# Editing a nanobody against a Flammeovirga lipocalin-like protein

The target is a lipocalin-like domain-containing protein from Flammeovirga, possibly one domain of a longer chain. Its site combines strands bearing aromatic and aliphatic side chains with neighboring loops and a helical segment.

Target sequence: MKKQIAYMIIMAVLLFSCEISTKTKKKNSTPKTFEQLQGNYILDSVRFIEILKTDVIPEHTSGKVRIEEDSIFLTFLYSNLTSEVNAKLVMDKDSVTVNEGGVTKAFLVHRKQRIYYVSLDRKAFIPFKKL

Starting nanobody: QVQLVESGGGLVQPGGSLRLSCAASGSLSDVYEVGWYRQAPGEQRESVASMLGFGLKLYADSVKGRFTISRDNAKNTVALQMNSLKPEDTAVYYCHARTIIRGRRIDYWGQGTQVTVSS

Predicted structure:
Amino acid sequence: MKKQIAYMIIMAVLLFSCEISTKTKKKNSTPKTFEQLQGNYILDSVRFIEILKTDVIPEHTSGKVRIEEDSIFLTFLYSNLTSEVNAKLVMDKDSVTVNEGGVTKAFLVHRKQRIYYVSLDRKAFIPFKKL
Amino acid sequence: QVQLVESGGGLVQPGGSLRLSCAASGSLSDVYEVGWYRQAPGEQRESVASMLGFGLKLYADSVKGRFTISRDNAKNTVALQMNSLKPEDTAVYYCHARTIIRGRRIDYWGQGTQVTVSS
Repeated sequence: MKKQIAYMIIMAVLLFSCEISTKTKKKNSTPKTFEQLQGNYILDSVRFIEILKTDVIPEHTSGKVRIEEDSIFLTFLYSNLTSEVNAKLVMDKDSVTVNEGGVTKAFLVHRKQRIYYVSLDRKAFIPFKKL
Repeated sequence: QVQLVESGGGLVQPGGSLRLSCAASGSLSDVYEVGWYRQAPGEQRESVASMLGFGLKLYADSVKGRFTISRDNAKNTVALQMNSLKPEDTAVYYCHARTIIRGRRIDYWGQGTQVTVSS
């Protein structure tokens, strides 16, 4: 009976230590800089039309963004063409950049409930609204 | 005014590569979209690849992973790197640019360059 209680206490301590370690690592792996960006987003077609200063965008236009920790996953359909971006967010001074394979591909701009995927020449702004 | 002239087409074996280039006579700095279209005999012209600004590259499913669009504003050029070419890629390829002025969409087209993929 005393030996069995000692084993149960030892096993509980080992499990507790492992659980604390994993929770601590998971918590510490989420950069606070990107905490406000976390979540799922969908193309804001109304805002996109406004940005393009046109009455209509091409048919079959849609998009999704998912941000988890410092990772961004973007899919975008535009006039039957597709783009897929699997990249990292990097803070560069006051700017958030989209970095794929060590190369900056775009900027990410956050305004209220929207994010904008912004081309390097700042001529293309693709708006996504948070779900 | 933008005038577009394509080059780099030709005959290539299946699995080969070609690089198309498009030289612009006017500035591309005011256009929001550049791209490549193609037209095979008896078919409608179709979009192959587009670039919105310098950040977002989009591809047709049939060329994704094989073709890469690029743009060089300093050289005023647009390129299409075409790898792992297949016979079904045989077509006339057209350079395209698009801008919006006073709410109107304006499209500029090149004359086309022939790409033939055949044994």

All structures and binding effects here are computed predictions, not measurements. Numbering is sequential along each chain, rather than by an antibody scheme. Each candidate edits the template, meaning the best nanobody so far.

## CDR2 and the target's strands

Candidate 1 combines E33L in CDR1 with L58I in CDR2 and ranks far worse. In the template, binder E33 hydrogen-bonds to target Y78, while binder L58 lies against target F76, L81, T82 and S83. The candidate cannot be placed reliably, so its contacts cannot tell us which edit matters.

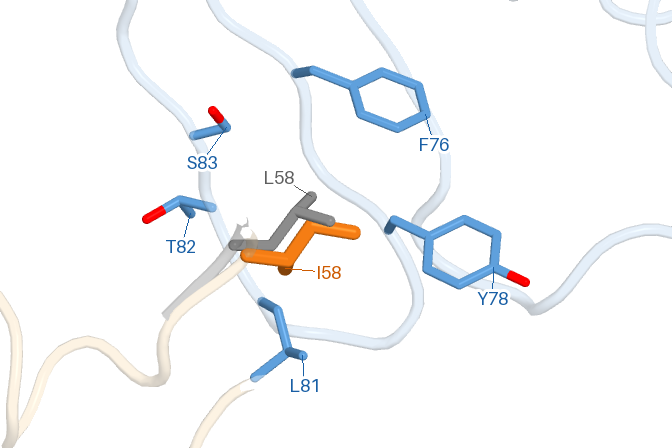
L58I overlaid on the template's pose near target F76, Y78 and L81, with the old side chain gray, the new one orange and target residues blue. Throughout, dashed lines are the polar contacts of just the one model drawn; the discussion ignores those that don't recur across predictions.

Candidate 2, L56F with L58I, is predicted to diminish binding. Binder position 56 keeps target F76 but trades S83 and Y117 for I126. Binder I58 retains leucine's partners and adds target Y78, while the backbone hydrogen bond from CDR1's S29 to target K123 disappears. Staying hydrophobic apparently does not guarantee an equally good fit.

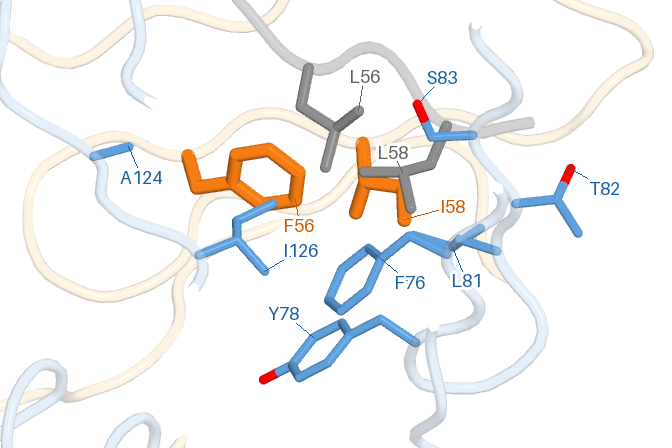
L58I and L56F beside target F76, Y78, S83 and I126.

With S29D, F54N and L58I, candidate 3 comes out far behind in the prediction. The template's S29 and F54 use their backbones to hydrogen-bond to target K123 and D121, respectively. No dependable pose shows what becomes of those bonds, though L58I is now a recurring suspect.

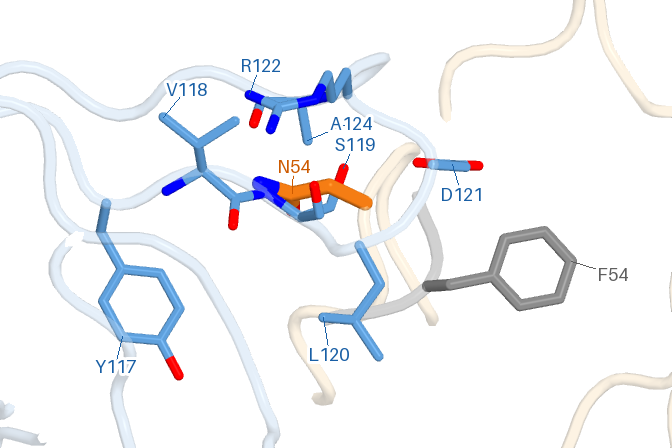
F54N overlaid on the template's pose near target S119, L120 and D121.

Candidate 4 carries L56Y plus I100Y and G103I in CDR3, and predicted affinity decreases. Binder Y56 keeps leucine's partners and adds target I126. Binder position 100 still rests on target L52, and 103 still grazes target K53. These contacts do not explain the decline.

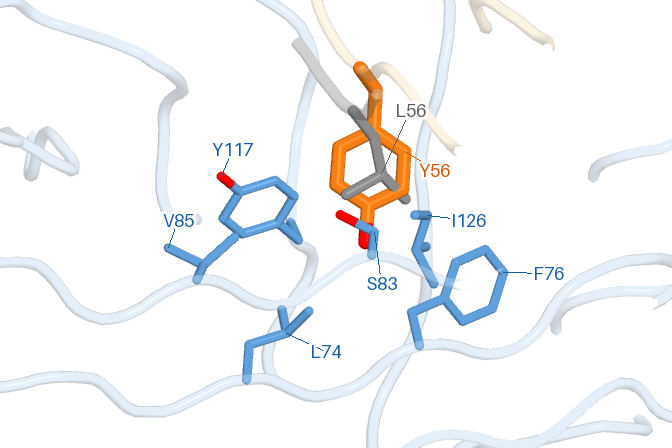
L56Y among target F76, S83, Y117 and I126.

Candidate 5, with V31I, L52A and L56F, ranks worse. Binder position 31 loses its faint contact with target K123, A52 still meets target Y78, and F56 adds target L74 and I126. However, binder S29 loses its bond to target K123, and binder F54 stops packing against target D121. Reshaping the strand contacts may cost contact with that loop.

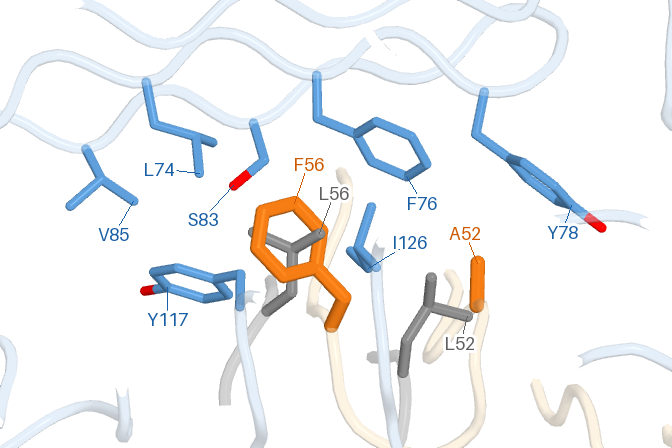
L56F and L52A near target L74, F76, Y78 and Y117.

Candidate 6 brings S29Y, G53W and L58Y, which are predicted to destabilize the complex greatly. Binder G53 originally brushes target S119, D121 and A124, and binder L58 already sits against the strands. Large rings could crowd either place, but there is no trustworthy pose to confirm it.

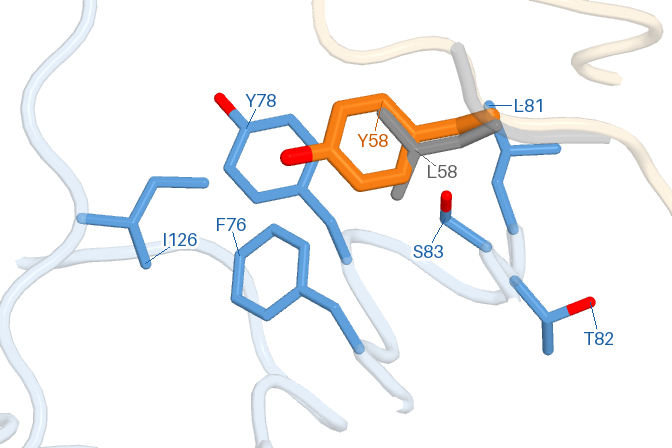
L58Y overlaid on the template's pose beside target F76, Y78 and L81.

Y32L, L56H and Y59L make up candidate 7, which ranks far worse. In the template, binder Y32 touches target L52, and binder Y59 pairs backbone to backbone with target T82. Histidine puts a polar ring where leucine meets target F76 and Y117, a possible mismatch, although the new arrangement is uncertain.

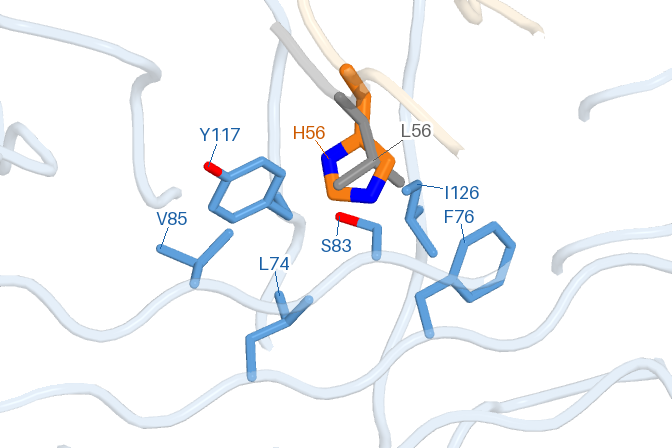
L56H near target F76, S83 and Y117.

For candidate 8, with Y32R, G55D and L58E, predicted affinity decreases sharply. Charges replace the binder's tyrosine against target L52, its glycine near target K105 and L120, and its leucine on the strands. Burying glutamate beside target F76 and L81 is plausibly costly, but no reliable pose emerges.

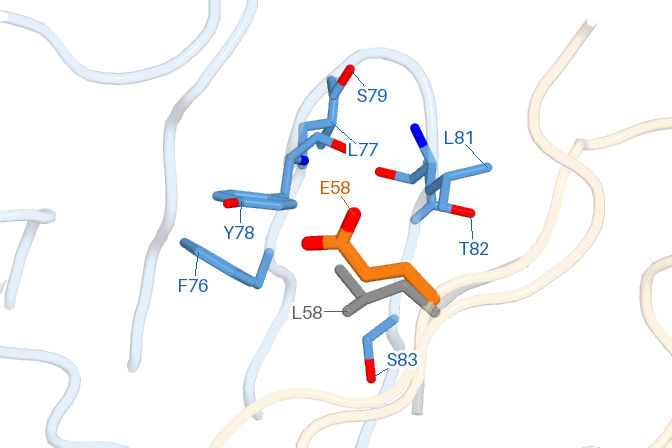
L58E overlaid on the template's pose near target F76, L81 and S83.

## The CDR2 turn and the loop around target L120

Candidate 9 introduces F54D, L56I and the CDR3 edit R105Q, and is predicted to boost binding greatly. Binder D54 keeps its contacts with target D121 and gains a backbone-to-backbone hydrogen bond with L120. Binder I56 leaves target F76 and S83 for S119 and I126, retaining Y117. Binder Q105 grazes target T54, where arginine has no steady partner, and framework S47 gains a backbone bond to target N80.

The CDR2 turn may now sit better against the loop, though no edit can be credited alone. All three enter the template.

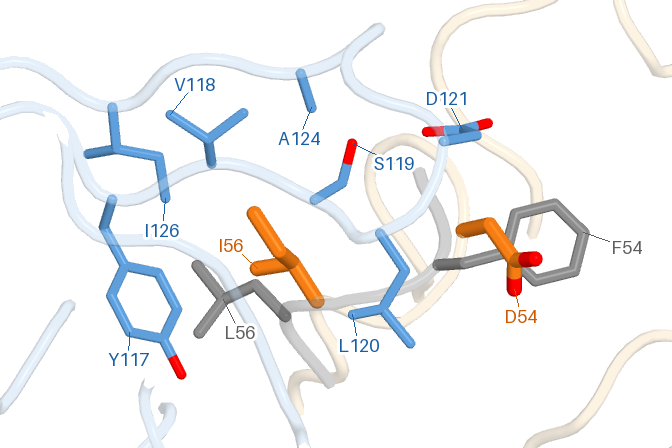
L56I and F54D beside target Y117, S119, L120, D121 and I126.

Candidate 10, with G53R, D54L and K57S, comes out far behind this template in the prediction. Binder R53 presses against target K123 and A124, bringing positive charges together. Binder L54 abandons target L120 and D121 for A124, F125 and I126, while binder S57 preserves the backbone bond to target S83. Repulsion and lost loop bonds are both plausible causes.

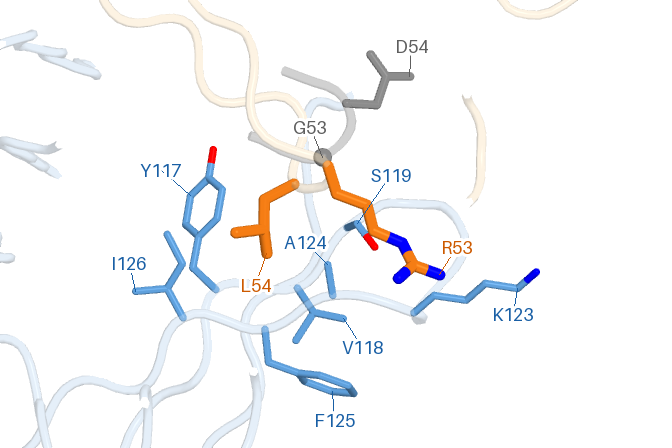
D54L and G53R near target K123, A124, F125 and I126, with the old binder overlaid on the new pose.

Candidate 11 combines E33M, G53R and I56F and ranks far worse. Methionine lacks the carboxylate that bonds to target Y78, arginine fills a glycine site beside the loop, and phenylalanine adds bulk near target Y117. Without a credible pose, their effects remain guesses.

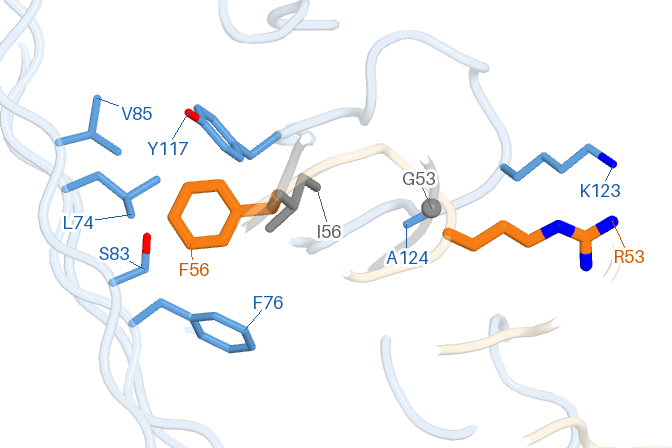
I56F and G53R overlaid on the template's pose near target F76, Y117 and K123.

With G55S, K57S and I101V in candidate 12, predicted affinity increases. Where binder G55 only skims target K105, serine hydrogen-bonds to the backbones of K105 and L120 and packs against L120. Binder D54 now bonds to that leucine's backbone through its side chain instead of its main chain.

Binder S57 keeps the bond to target S83, and position 101 still has no steady partner. The new hydroxyl at 55 is therefore the likeliest contributor, though it is not tested alone. All three edits carry forward.

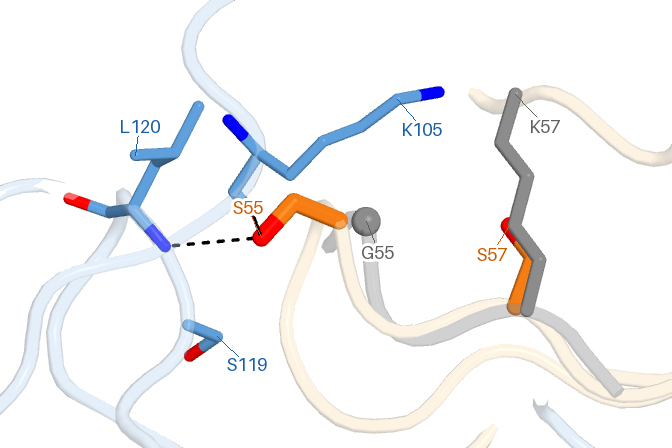
G55S and K57S with target K105, S119 and L120.

## CDR3 and the surface around target Y78

Candidate 13 pairs E33L with I100S and comes out ahead in the prediction. Binder L33 still packs against target Y78 but cannot hydrogen-bond to it, and binder R98 takes up that role. Binder position 100 exchanges packing on target L52 and K53 for a bond to K53's backbone and contact with T54.

These gains seem to outweigh losses that include binder S29's bond to target K123. Both edits join the template. E33L also appears in candidate 1, so a poor combination need not rule out each of its edits.

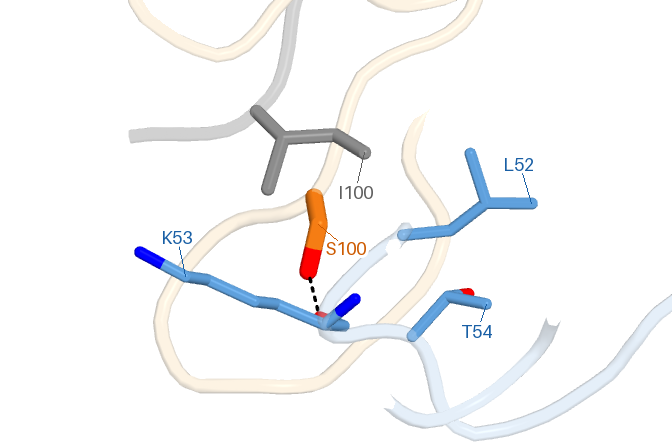
I100S beside target L52, K53 and T54.

Candidate 14, D54M with Q105E, is predicted to diminish binding greatly. Binder M54 keeps target D121 but loses L120. Binder position 105 gives up a backbone bond to target D55 and packing on V56, bonding to T54 instead. Removing the like-charge pairing of binder D54 and target D121 apparently does not repay these losses.

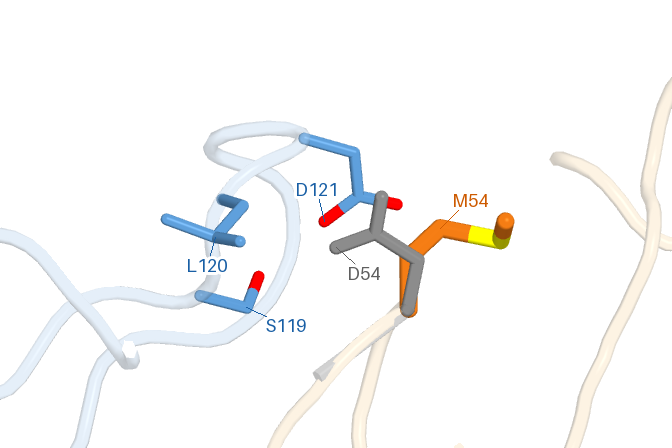
D54M beside target S119, L120 and D121.

Candidate 15 carries V31I, L58I and S100R and ranks far worse. Binder I31 makes no steady contact, I58 adds target Y78, and R100 shifts its hydrogen bond to target L52's backbone. Meanwhile, binder R98 loses its bond to target Y78, and binder G103 and Q105 lose theirs to target D55. The disturbed CDR3 network may account for the drop.

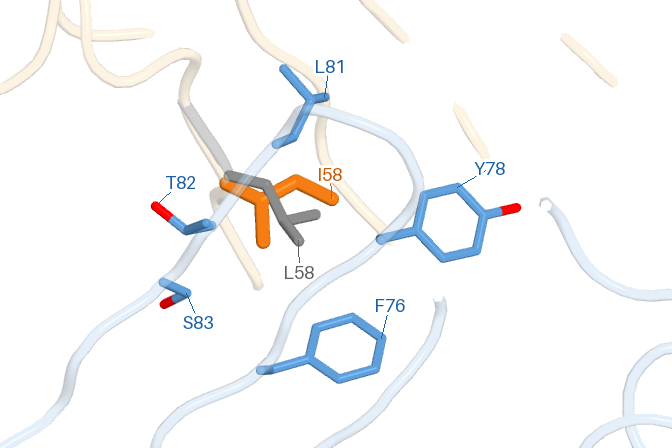
L58I among target F76, Y78, L81, T82 and S83.

## The hydrophobic patch at target F76 and I126

S50G and I56Y, in candidate 16, are predicted to destabilize the complex. Binder position 50 remains marginal beside target L81. Binder Y56 gains target F76 and a hydrogen bond to S83 but leaves S119. Binder D54 also loses target L120, and binder L52 loses target I126, suggesting that the ring fits at its neighbors' expense.

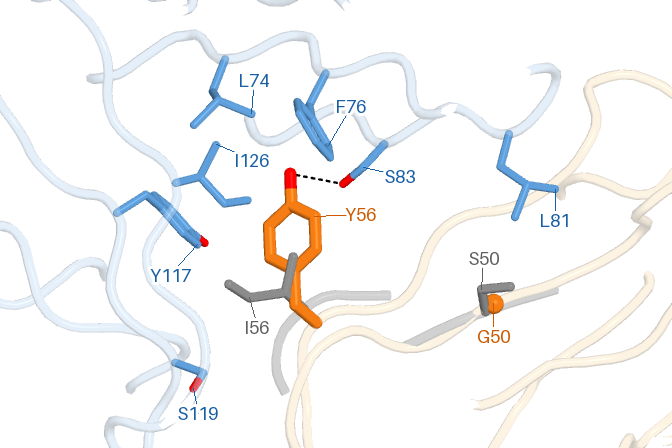
I56Y and S50G near target F76, L81, S83 and Y117.

Candidate 17 combines L52F, L58E and R104Y, and predicted affinity decreases steeply. Both binder leucines contact target F76 in the template, whereas binder R104 only brushes target T54 and D55. No convincing pose results, perhaps because this patch accommodates extra bulk or charge poorly.

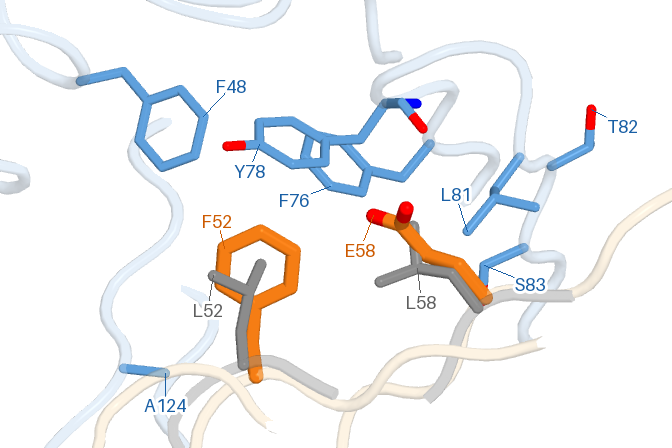
L58E and L52F overlaid on the template's pose near target F48, F76, Y78 and L81.

Candidate 18, with L52D and S100E, comes out far behind in the prediction. Carboxylates replace the binder leucine against target F76 and I126 and the serine bonded to target K53. Stripping water from aspartate on a nonpolar surface should be expensive, but the pose is too uncertain to show this.

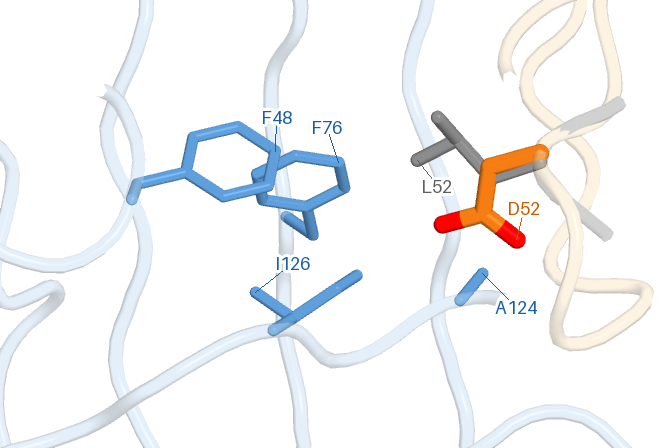
L52D overlaid on the template's pose near target F48, F76 and I126.

## The whole interface

The best design is candidate 13, which ranks far better than the start and has a confidently predicted interface. It carries E33L, F54D, G55S, L56I, K57S, I100S, I101V and R105Q.

Final nanobody: QVQLVESGGGLVQPGGSLRLSCAASGSLSDVYLVGWYRQAPGEQRESVASMLGDSISLYADSVKGRFTISRDNAKNTVALQMNSLKPEDTAVYYCHARTSVRGRQIDYWGQGTQVTVSS

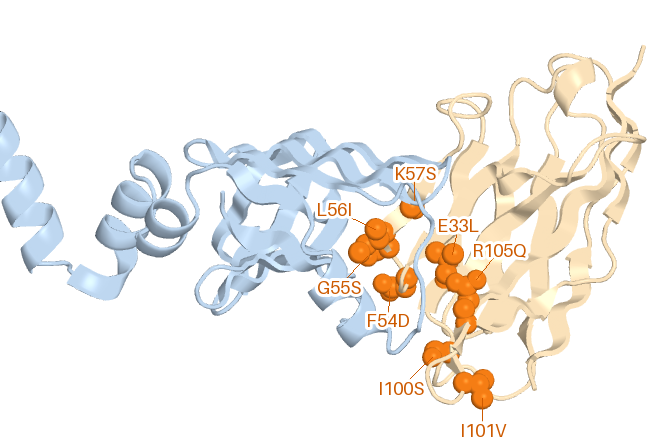
The final complex, with the target pale blue, the binder pale orange and side chains that differ from the start as orange spheres.

On the target's strands, the predictions favor medium-sized aliphatic side chains: binder L58 against F76 and L81, binder L52 against F76 and I126, binder I56 against Y117 and I126, and binder L33 against Y78. Alongside them, the backbones of binder S57 and Y59 bond to target S83 and T82.

At the loops, they favor compact polar side chains that reach the target's backbone: binder D54 and S55 at L120, and binder S100 at K53. CDR3 also links R98 to target Y78, and the backbones of G103 and Q105 to target D55.

The predictions disfavor candidates that replace binder L58 or L52, put a ring at 56, enlarge G53, make D54 hydrophobic, or place a bulky or charged residue at 100. Since every candidate combines edits, these preferences are inferred from patterns rather than isolated effects.